Mutations in an antibody Fv against a DUF59 domain-containing protein

The target is a DUF59 domain-containing protein from a Candidatus Bathyarchaeota archaeon.

Target sequence: MFLQTRWFEAYRQEYMRPEKNMRGGEESMSMEYDVLSKAREAASGVVDPEIGLTLGELNLIKDVRREDDSIVVEFIATTPFCPLGEVLALMVRDAVKEAVKGEKVLVYIRKHLNEEGINERVNRDQ

Starting Fv, with VH and VL each numbered sequentially: VH: EVKLVESGGGLVQPGGSLRLACATSGFDFDSYVMSWVRQPPGKALEWLGFILTESSGSTTEYSASVKGRFTISRDNSQSSLYLQMNTLRAEDSATYYCARFDVGVIYELKYWGQGTLVTVSA VL: DIVMTQSPSSLAVSAGEKVTMNCKSSQSFYYKFYKKYDLAWYQQKPGQSPKLLIYWASTRASGVPDRFTGSGSGTDFALTISSVQAEDLAVYYCKQKYDLITFGGGTKLEIK

Structure prediction before any mutation:
Amino acid sequence: MFLQTRWFEAYRQEYMRPEKNMRGGEESMSMEYDVLSKAREAASGVVDPEIGLTLGELNLIKDVRREDDSIVVEFIATTPFCPLGEVLALMVRDAVKEAVKGEKVLVYIRKHLNEEGINERVNRDQ
Amino acid sequence: EVKLVESGGGLVQPGGSLRLACATSGFDFDSYVMSWVRQPPGKALEWLGFILTESSGSTTEYSASVKGRFTISRDNSQSSLYLQMNTLRAEDSATYYCARFDVGVIYELKYWGQGTLVTVSA
Amino acid sequence: DIVMTQSPSSLAVSAGEKVTMNCKSSQSFYYKFYKKYDLAWYQQKPGQSPKLLIYWASTRASGVPDRFTGSGSGTDFALTISSVQAEDLAVYYCKQKYDLITFGGGTKLEIK
């Protein structure tokens, strides 16, 4: 039912991301690849409590990357009006921080009416 | 004080085009999702579409009644919202409002302009 | 598309009377996590822009008098004005934003 709304259709992305682009054939890069893979797995495993599916199953994890000292996770709201936007962003942040302990983690929700406010609050204490 | 002021309404022939503007002040326009809503004389309100922020890619969504004919855009440097209306029909005759979604009321349309009248007539 | 059906289309009452108007939707707008229905009521006085009255089916927006009460569940919602005043002359619209955005057809309230 919710998955059939035009909001969800408008924000849909491909479920699977090619893993091969993260491996340049250098074995010295394997530890960073492992960290980013753990972060992506953690973010993808977060369950949306309204839908009962993970963000990975919904294909809502837009990107997971290293920027400077930080692991950055971007995900897309299921609707621009999602009342759970901040809750989901906090769940992603906490799941990724637990999976990659010792790393600074920044989480960004996209395509949400209040993304700037949410992103500021979720990332403020880091 | 939040202000929304629509302009650009008028008389246009069927098949014609018209561009509406919504000049805003009193808030950080760049941070808000904006919407257009119309109301034919004596009839119900009809939502037309919205446009996300520039940081979200200025993505638009439209009602089925105007999709493909109307285009919403924004110019953050001018704090202005626009509605380009093409292939106008008699049923597009209405007062056109711009409105702002507000987080404090769980993304309802809290602020509205006073409207601009569009009349499509031969 | 989601259909929002309001009834009656119009009514007239004397000042001080209680009024209830209805909004039926073609589907539920329930958010399980917050235990809230995502339904809003708007008031439009003659010659004016719409004004938000109620959101989440029963929560009054700031500055809305407490004589306005939103209620309902499932697909059936109501707006009640406990003691109608002359300034309540308006058309009242329900609205959903669960799948796109749709307003109801409106209920026109007149004061005798």

Every structure and binding effect described here is predicted by computation rather than measured.

What does VH F50W + VL Y34R + VL W56M + VL Y98S do? VH F50 lies against target W7, P80 and F81, VL Y34 against P83 and L84, and VL Y98 against F2 and T5, while VL W56 grazes P83.

Result: The mutant is predicted to bind much more weakly, with no reliable pose. Replacing so many aromatic side chains probably spoils the fit, but none can be singled out.

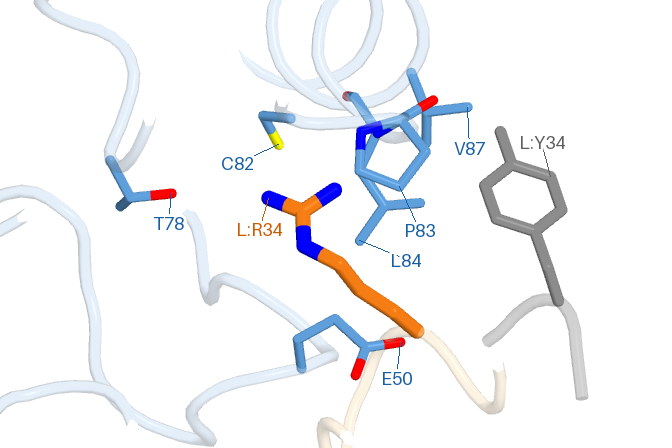
VL Y34R is overlaid on the earlier pose, with the old side chain gray, the new one orange and target residues, including E50, P83 and L84, blue. The close-ups each come from a single predicted structure, whose polar contacts are dashed; the text follows the consensus of the predictions, so the two can differ.

How does VH L52R + VH Y107D + VL K97E + VL L100V fare? VH L52 touches target Y11 and K111, and VH Y107 covers F81 and H112 through N114. In CDR-L3, K97 meets target W7 and F81, and L100 meets R6 and W7.

Result: The change is computed to be highly unfavorable, leaving the pose uncertain. New charges may suit these largely nonpolar contacts poorly.

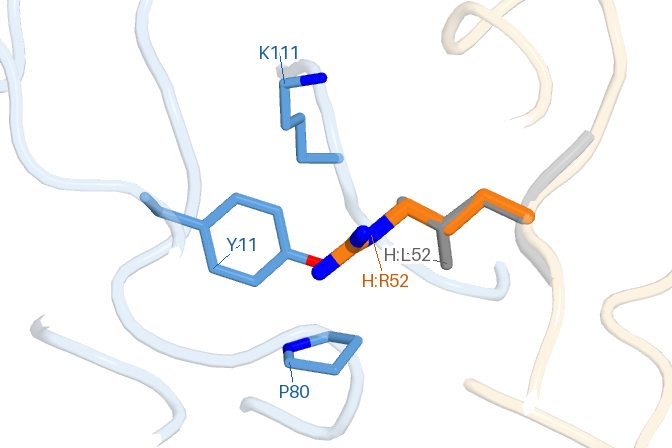
VH L52R is overlaid on the earlier pose near target Y11, P80 and K111.

What follows from VH S56R + VL Y98G? S56 in CDR-H2 hydrogen-bonds to target K111 and E115. Y98 in CDR-L3 rests on target F2 and T5, its backbone bonding to W7.

Result: This is expected to be a far weaker binder, and no dependable pose emerges. Arginine may be repelled by target K111, or glycine may loosen CDR-L3.

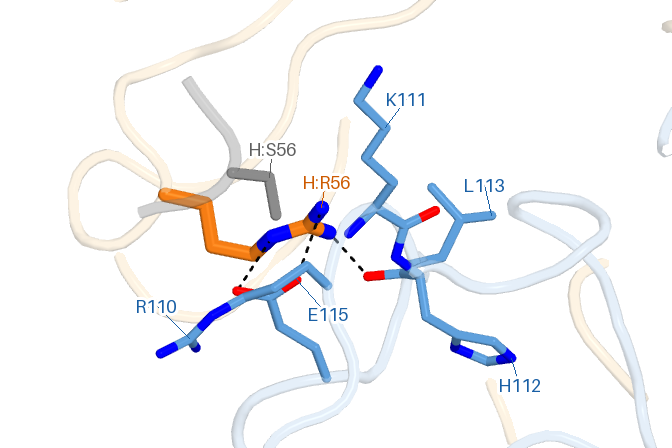
VH S56R is shown with target R110, K111 and E115.

What about VH F50L + VL Y98T? These remove the CDR-H2 ring touching target W7, P80 and F81 and the CDR-L3 ring touching F2 and T5.

Result: The pair is predicted to be roughly neutral and is not kept. VH L50 touches target W7 and F8, VL T98 retains only the backbone bond to W7, and VH L52, T59 and E61 gain contact with F8. The gains may offset the lost packing.

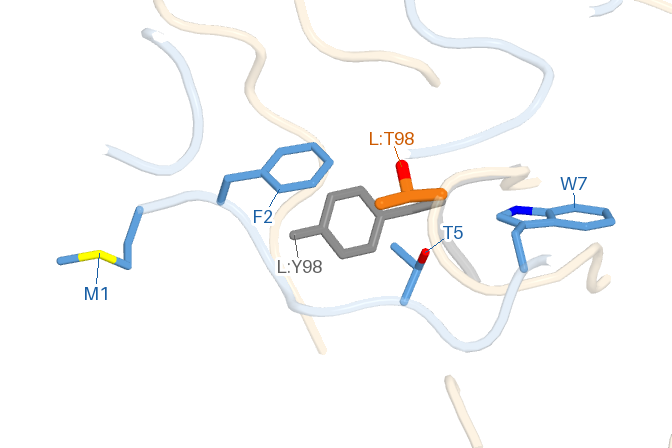
VL Y98T is shown with target F2, T5 and W7.

How does VH F101L + VL Y98N compare? F101 in CDR-H3 sits against target F81 and L113, and VL Y98 against F2 and T5.

Result: The pair is predicted to destabilize the complex greatly, with no trustworthy pose. Since the previous mutant tolerates losing the VL Y98 ring, suspicion leans toward VH F101L, though the asparagine could also matter.

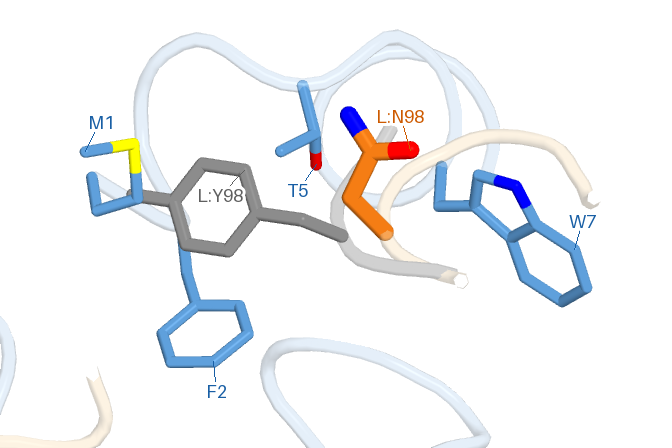
VL Y98N appears beside target F2, T5 and W7.

What is the effect of VH S56Q + VL L100G? VH S56 hydrogen-bonds to target K111 and E115, while VL L100 leans on R6 and W7.

Result: The mutant is predicted to bind more tightly and becomes the best design so far. VH Q56 bonds to target E115 and the H112 backbone, perhaps thanks to its longer reach. VL G100 makes no lasting contact, and VL Y98 loses its bond to W7. Either mutation could be responsible.

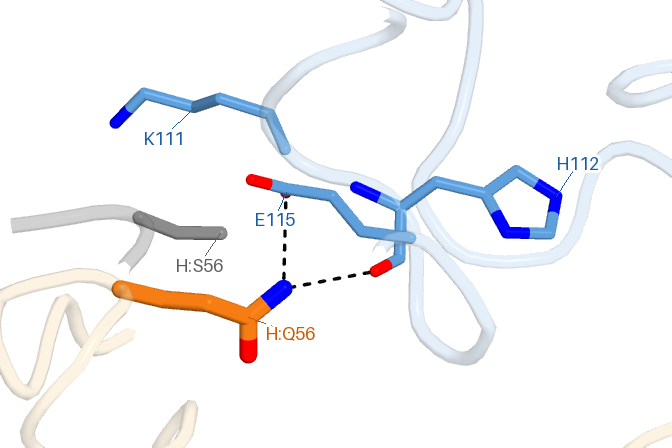
VH S56Q is shown with target K111, H112 and E115.

What happens on adding VH F50E + VL Y30F + VL F33Y + VL Y34I? VH F50 now touches target P80 and F81. In CDR-L1, Y30 grazes target E50, F33 contacts E50, L84 and V87, and Y34 contacts P83 and L84.

Result: The set is predicted to be strongly deleterious, and its pose is unresolved. A carboxylate against nonpolar target P80 and F81 is a plausible cause.

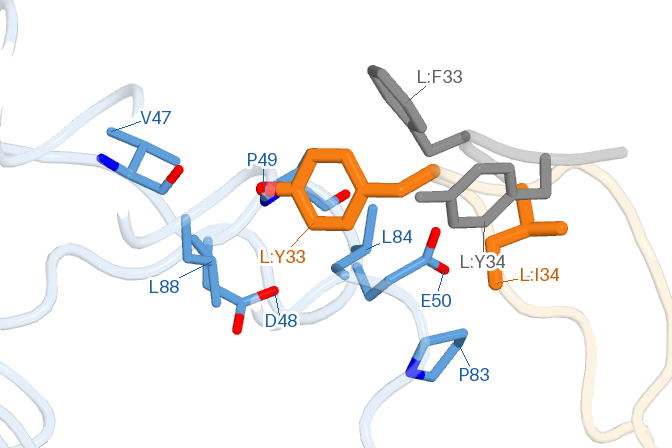
VL F33Y + VL Y34I is overlaid on the earlier pose near target P49, E50, P83 and L84.

What does VL F33Y + VL Y34I do alone? VL F33 rests on target L84 and V87, its backbone bonding to E50. VL Y34 covers P83 and L84 and bonds to the P83 backbone.

Result: The pair is predicted to stabilize the complex and is carried forward. VL Y33 keeps the backbone bond and lies against target P49, E50 and L84, while VL I34 touches only P83. VL Y98 gains bonds to F2 and W7, and VL I101 leaves F81. CDR-L1 may fit these proline-containing loops better, and the previous loss probably involves VH F50E or VL Y30F.

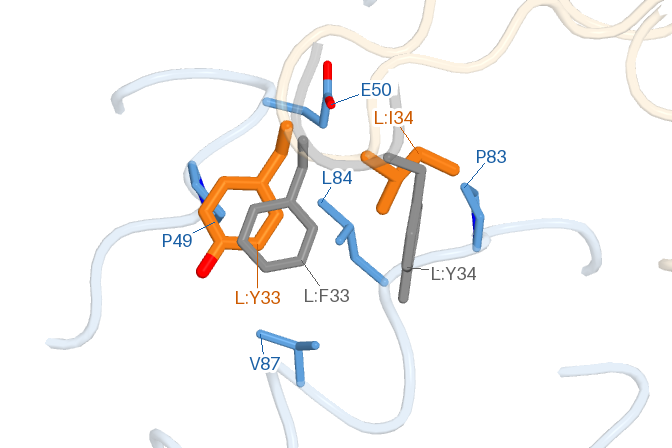
VL F33Y + VL Y34I is shown near target P49, E50, P83 and L84, with the old binder overlaid on the new pose.

How does VH Y107D + VL S28T fare? Y107 in CDR-H3 spans target F81, H112, L113 and N114, whereas S28 in CDR-L1 has no regular partner.

Result: Binding is predicted to be much weaker. VH D107 reaches only target L113, VH V103 shifts from N114 to L113, and VL T28 stays unengaged. A small, charged aspartate probably cannot replace the broad aromatic surface.

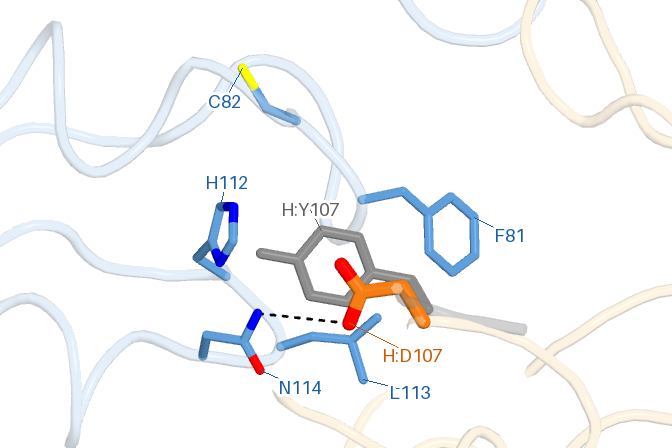
VH Y107D is shown with target F81, H112, L113 and N114.

What about VH V33T + VH F101L + VL Y33F + VL I101L? VH V33 touches target L113, VH F101 touches F81 and L113, VL Y33 meets P49, E50 and L84, and VL I101 meets W7.

Result: The combination is computed to be very unfavorable. VH L101 loses target L113, while the other new residues keep their partners, and VL Y98 loses its bond to F2. Leucine may be too small to bridge F81 and L113, though its effect is not isolated.

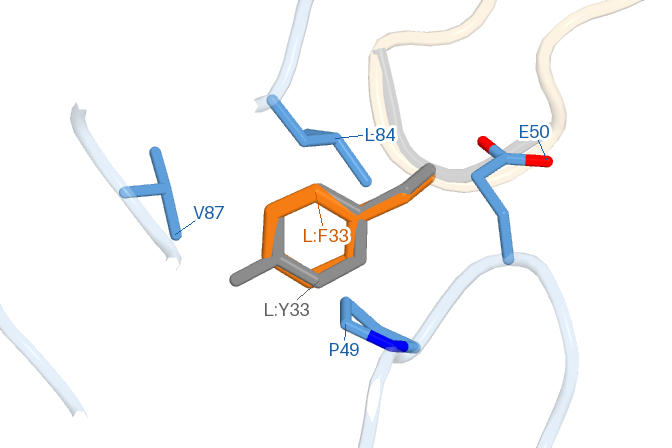
VL Y33F is shown with target P49, E50, L84 and V87.

What comes of VH V33A + VH G104D? V33 in CDR-H1 touches target L113, and G104 in CDR-H3 makes no persistent contact.

Result: Predicted binding is essentially unchanged, and the pair is not kept. VH A33 still reaches target L113 and VH D104 finds no partner, suggesting that a methyl group suffices at VH 33.

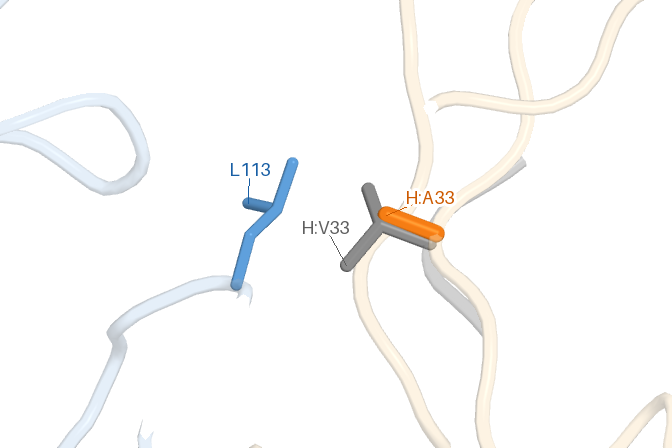
VH V33A appears beside target L113.

How does VH S31N + VL Y31R compare? S31 in CDR-H1 only brushes target E116, while Y31 in CDR-L1 lies against E50 and P83.

Result: A far weaker binder is expected, with no reliable pose. Although arginine could in principle pair with target E50, this site may need the ring's flat surface more.

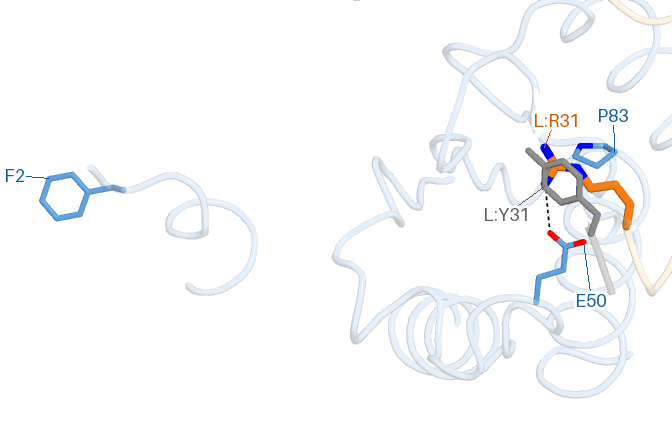
VL Y31R is shown with target F2, E50 and P83.

What does VL Y31L + VL Y33W do? VL Y31 contacts target E50 and P83, and VL Y33 contacts P49, E50 and L84.

Result: The mutant is predicted to bind much more weakly. VL L31 keeps target P83, and VL W33 keeps P49, L84 and its backbone bond, but neither lies against E50. That lost packing may outweigh a new bond from VL K32 to the E50 backbone.

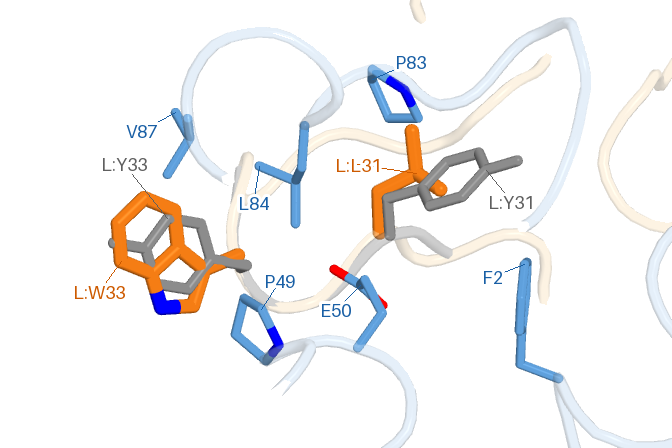
VL Y31L + VL Y33W is shown with target P49, E50, P83 and L84.

What follows from VH V33A + VH G57D + VH I106Q + VL D99N? VH V33 touches target L113, while G57 in CDR-H2 and I106 in CDR-H3 lack regular partners. D99 in CDR-L3 touches target T5 and bonds to the R6 backbone.

Result: The set is predicted to be beneficial, giving a new best design so far. VH Q106 bonds to the target F81 backbone, VH D57 grazes K111, and VH A33 keeps L113. VL W56 gains P83 and VL I101 regains F81, while VL N99 disengages and VL Y98 leaves F2. The glutamine's amide may anchor the F81 loop, but its share is unknown.

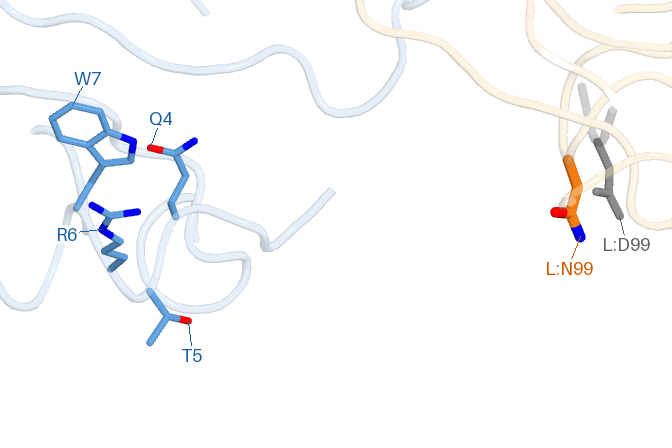
VL D99N is shown with target Q4, T5, R6 and W7.

How does VL Y31G + VL I34A fare? Both original CDR-L1 side chains rest on target P83, and VL Y31 also meets E50.

Result: The pair is predicted to destabilize the complex severely. VL G31 only brushes target E50, VL A34 loses its contact, VL K32 lets go of E50, and VH Q106 loses its bond to F81. The larger side chains probably support neighboring contacts too.

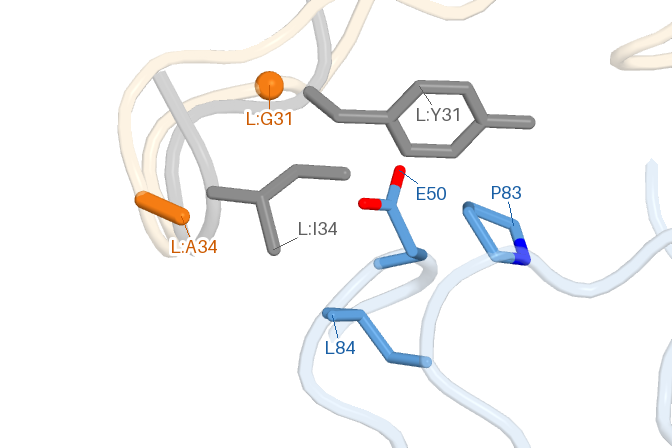
VL Y31G + VL I34A is shown with target E50, P83 and L84.

The best design overall carries VH V33A + S56Q + G57D + I106Q and VL F33Y + Y34I + D99N + L100G. It has a confidently modelled interface and is predicted to bind far more tightly than the starting Fv.

Final sequence: VH: EVKLVESGGGLVQPGGSLRLACATSGFDFDSYAMSWVRQPPGKALEWLGFILTESQDSTTEYSASVKGRFTISRDNSQSSLYLQMNTLRAEDSATYYCARFDVGVQYELKYWGQGTLVTVSA VL: DIVMTQSPSSLAVSAGEKVTMNCKSSQSFYYKYIKKYDLAWYQQKPGQSPKLLIYWASTRASGVPDRFTGSGSGTDFALTISSVQAEDLAVYYCKQKYNGITFGGGTKLEIK

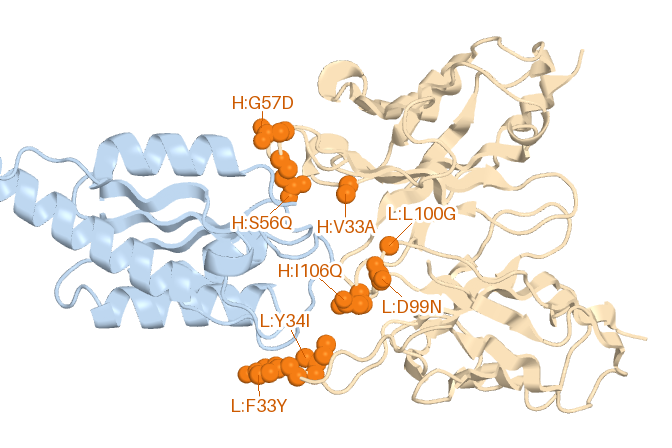
The final complex is shown with the target pale blue, the binder pale orange and side chains that differ from the start as orange spheres.

The predictions favor aromatic cover of the target's loops: VH F101 and Y107 across F81 and L113, and VL Y31 across E50 and P83. Nearby, they favor tyrosine at VL 33 together with isoleucine at VL 34. Glutamines at VH 56 and 106 reach the target backbone at H112 and F81, though each arrives with other mutations. Alanine appears sufficient at VH 33, and VH 50 seems to suit phenylalanine or leucine. Contacts with target F2 through W7 look dispensable, as the final interface does without them.

Judging from combined mutations, the predictions disfavor a charge at VH 50 or 107, arginine at VH 52 or 56 near target K111, and removal of the ring at VH 101 or VL 31.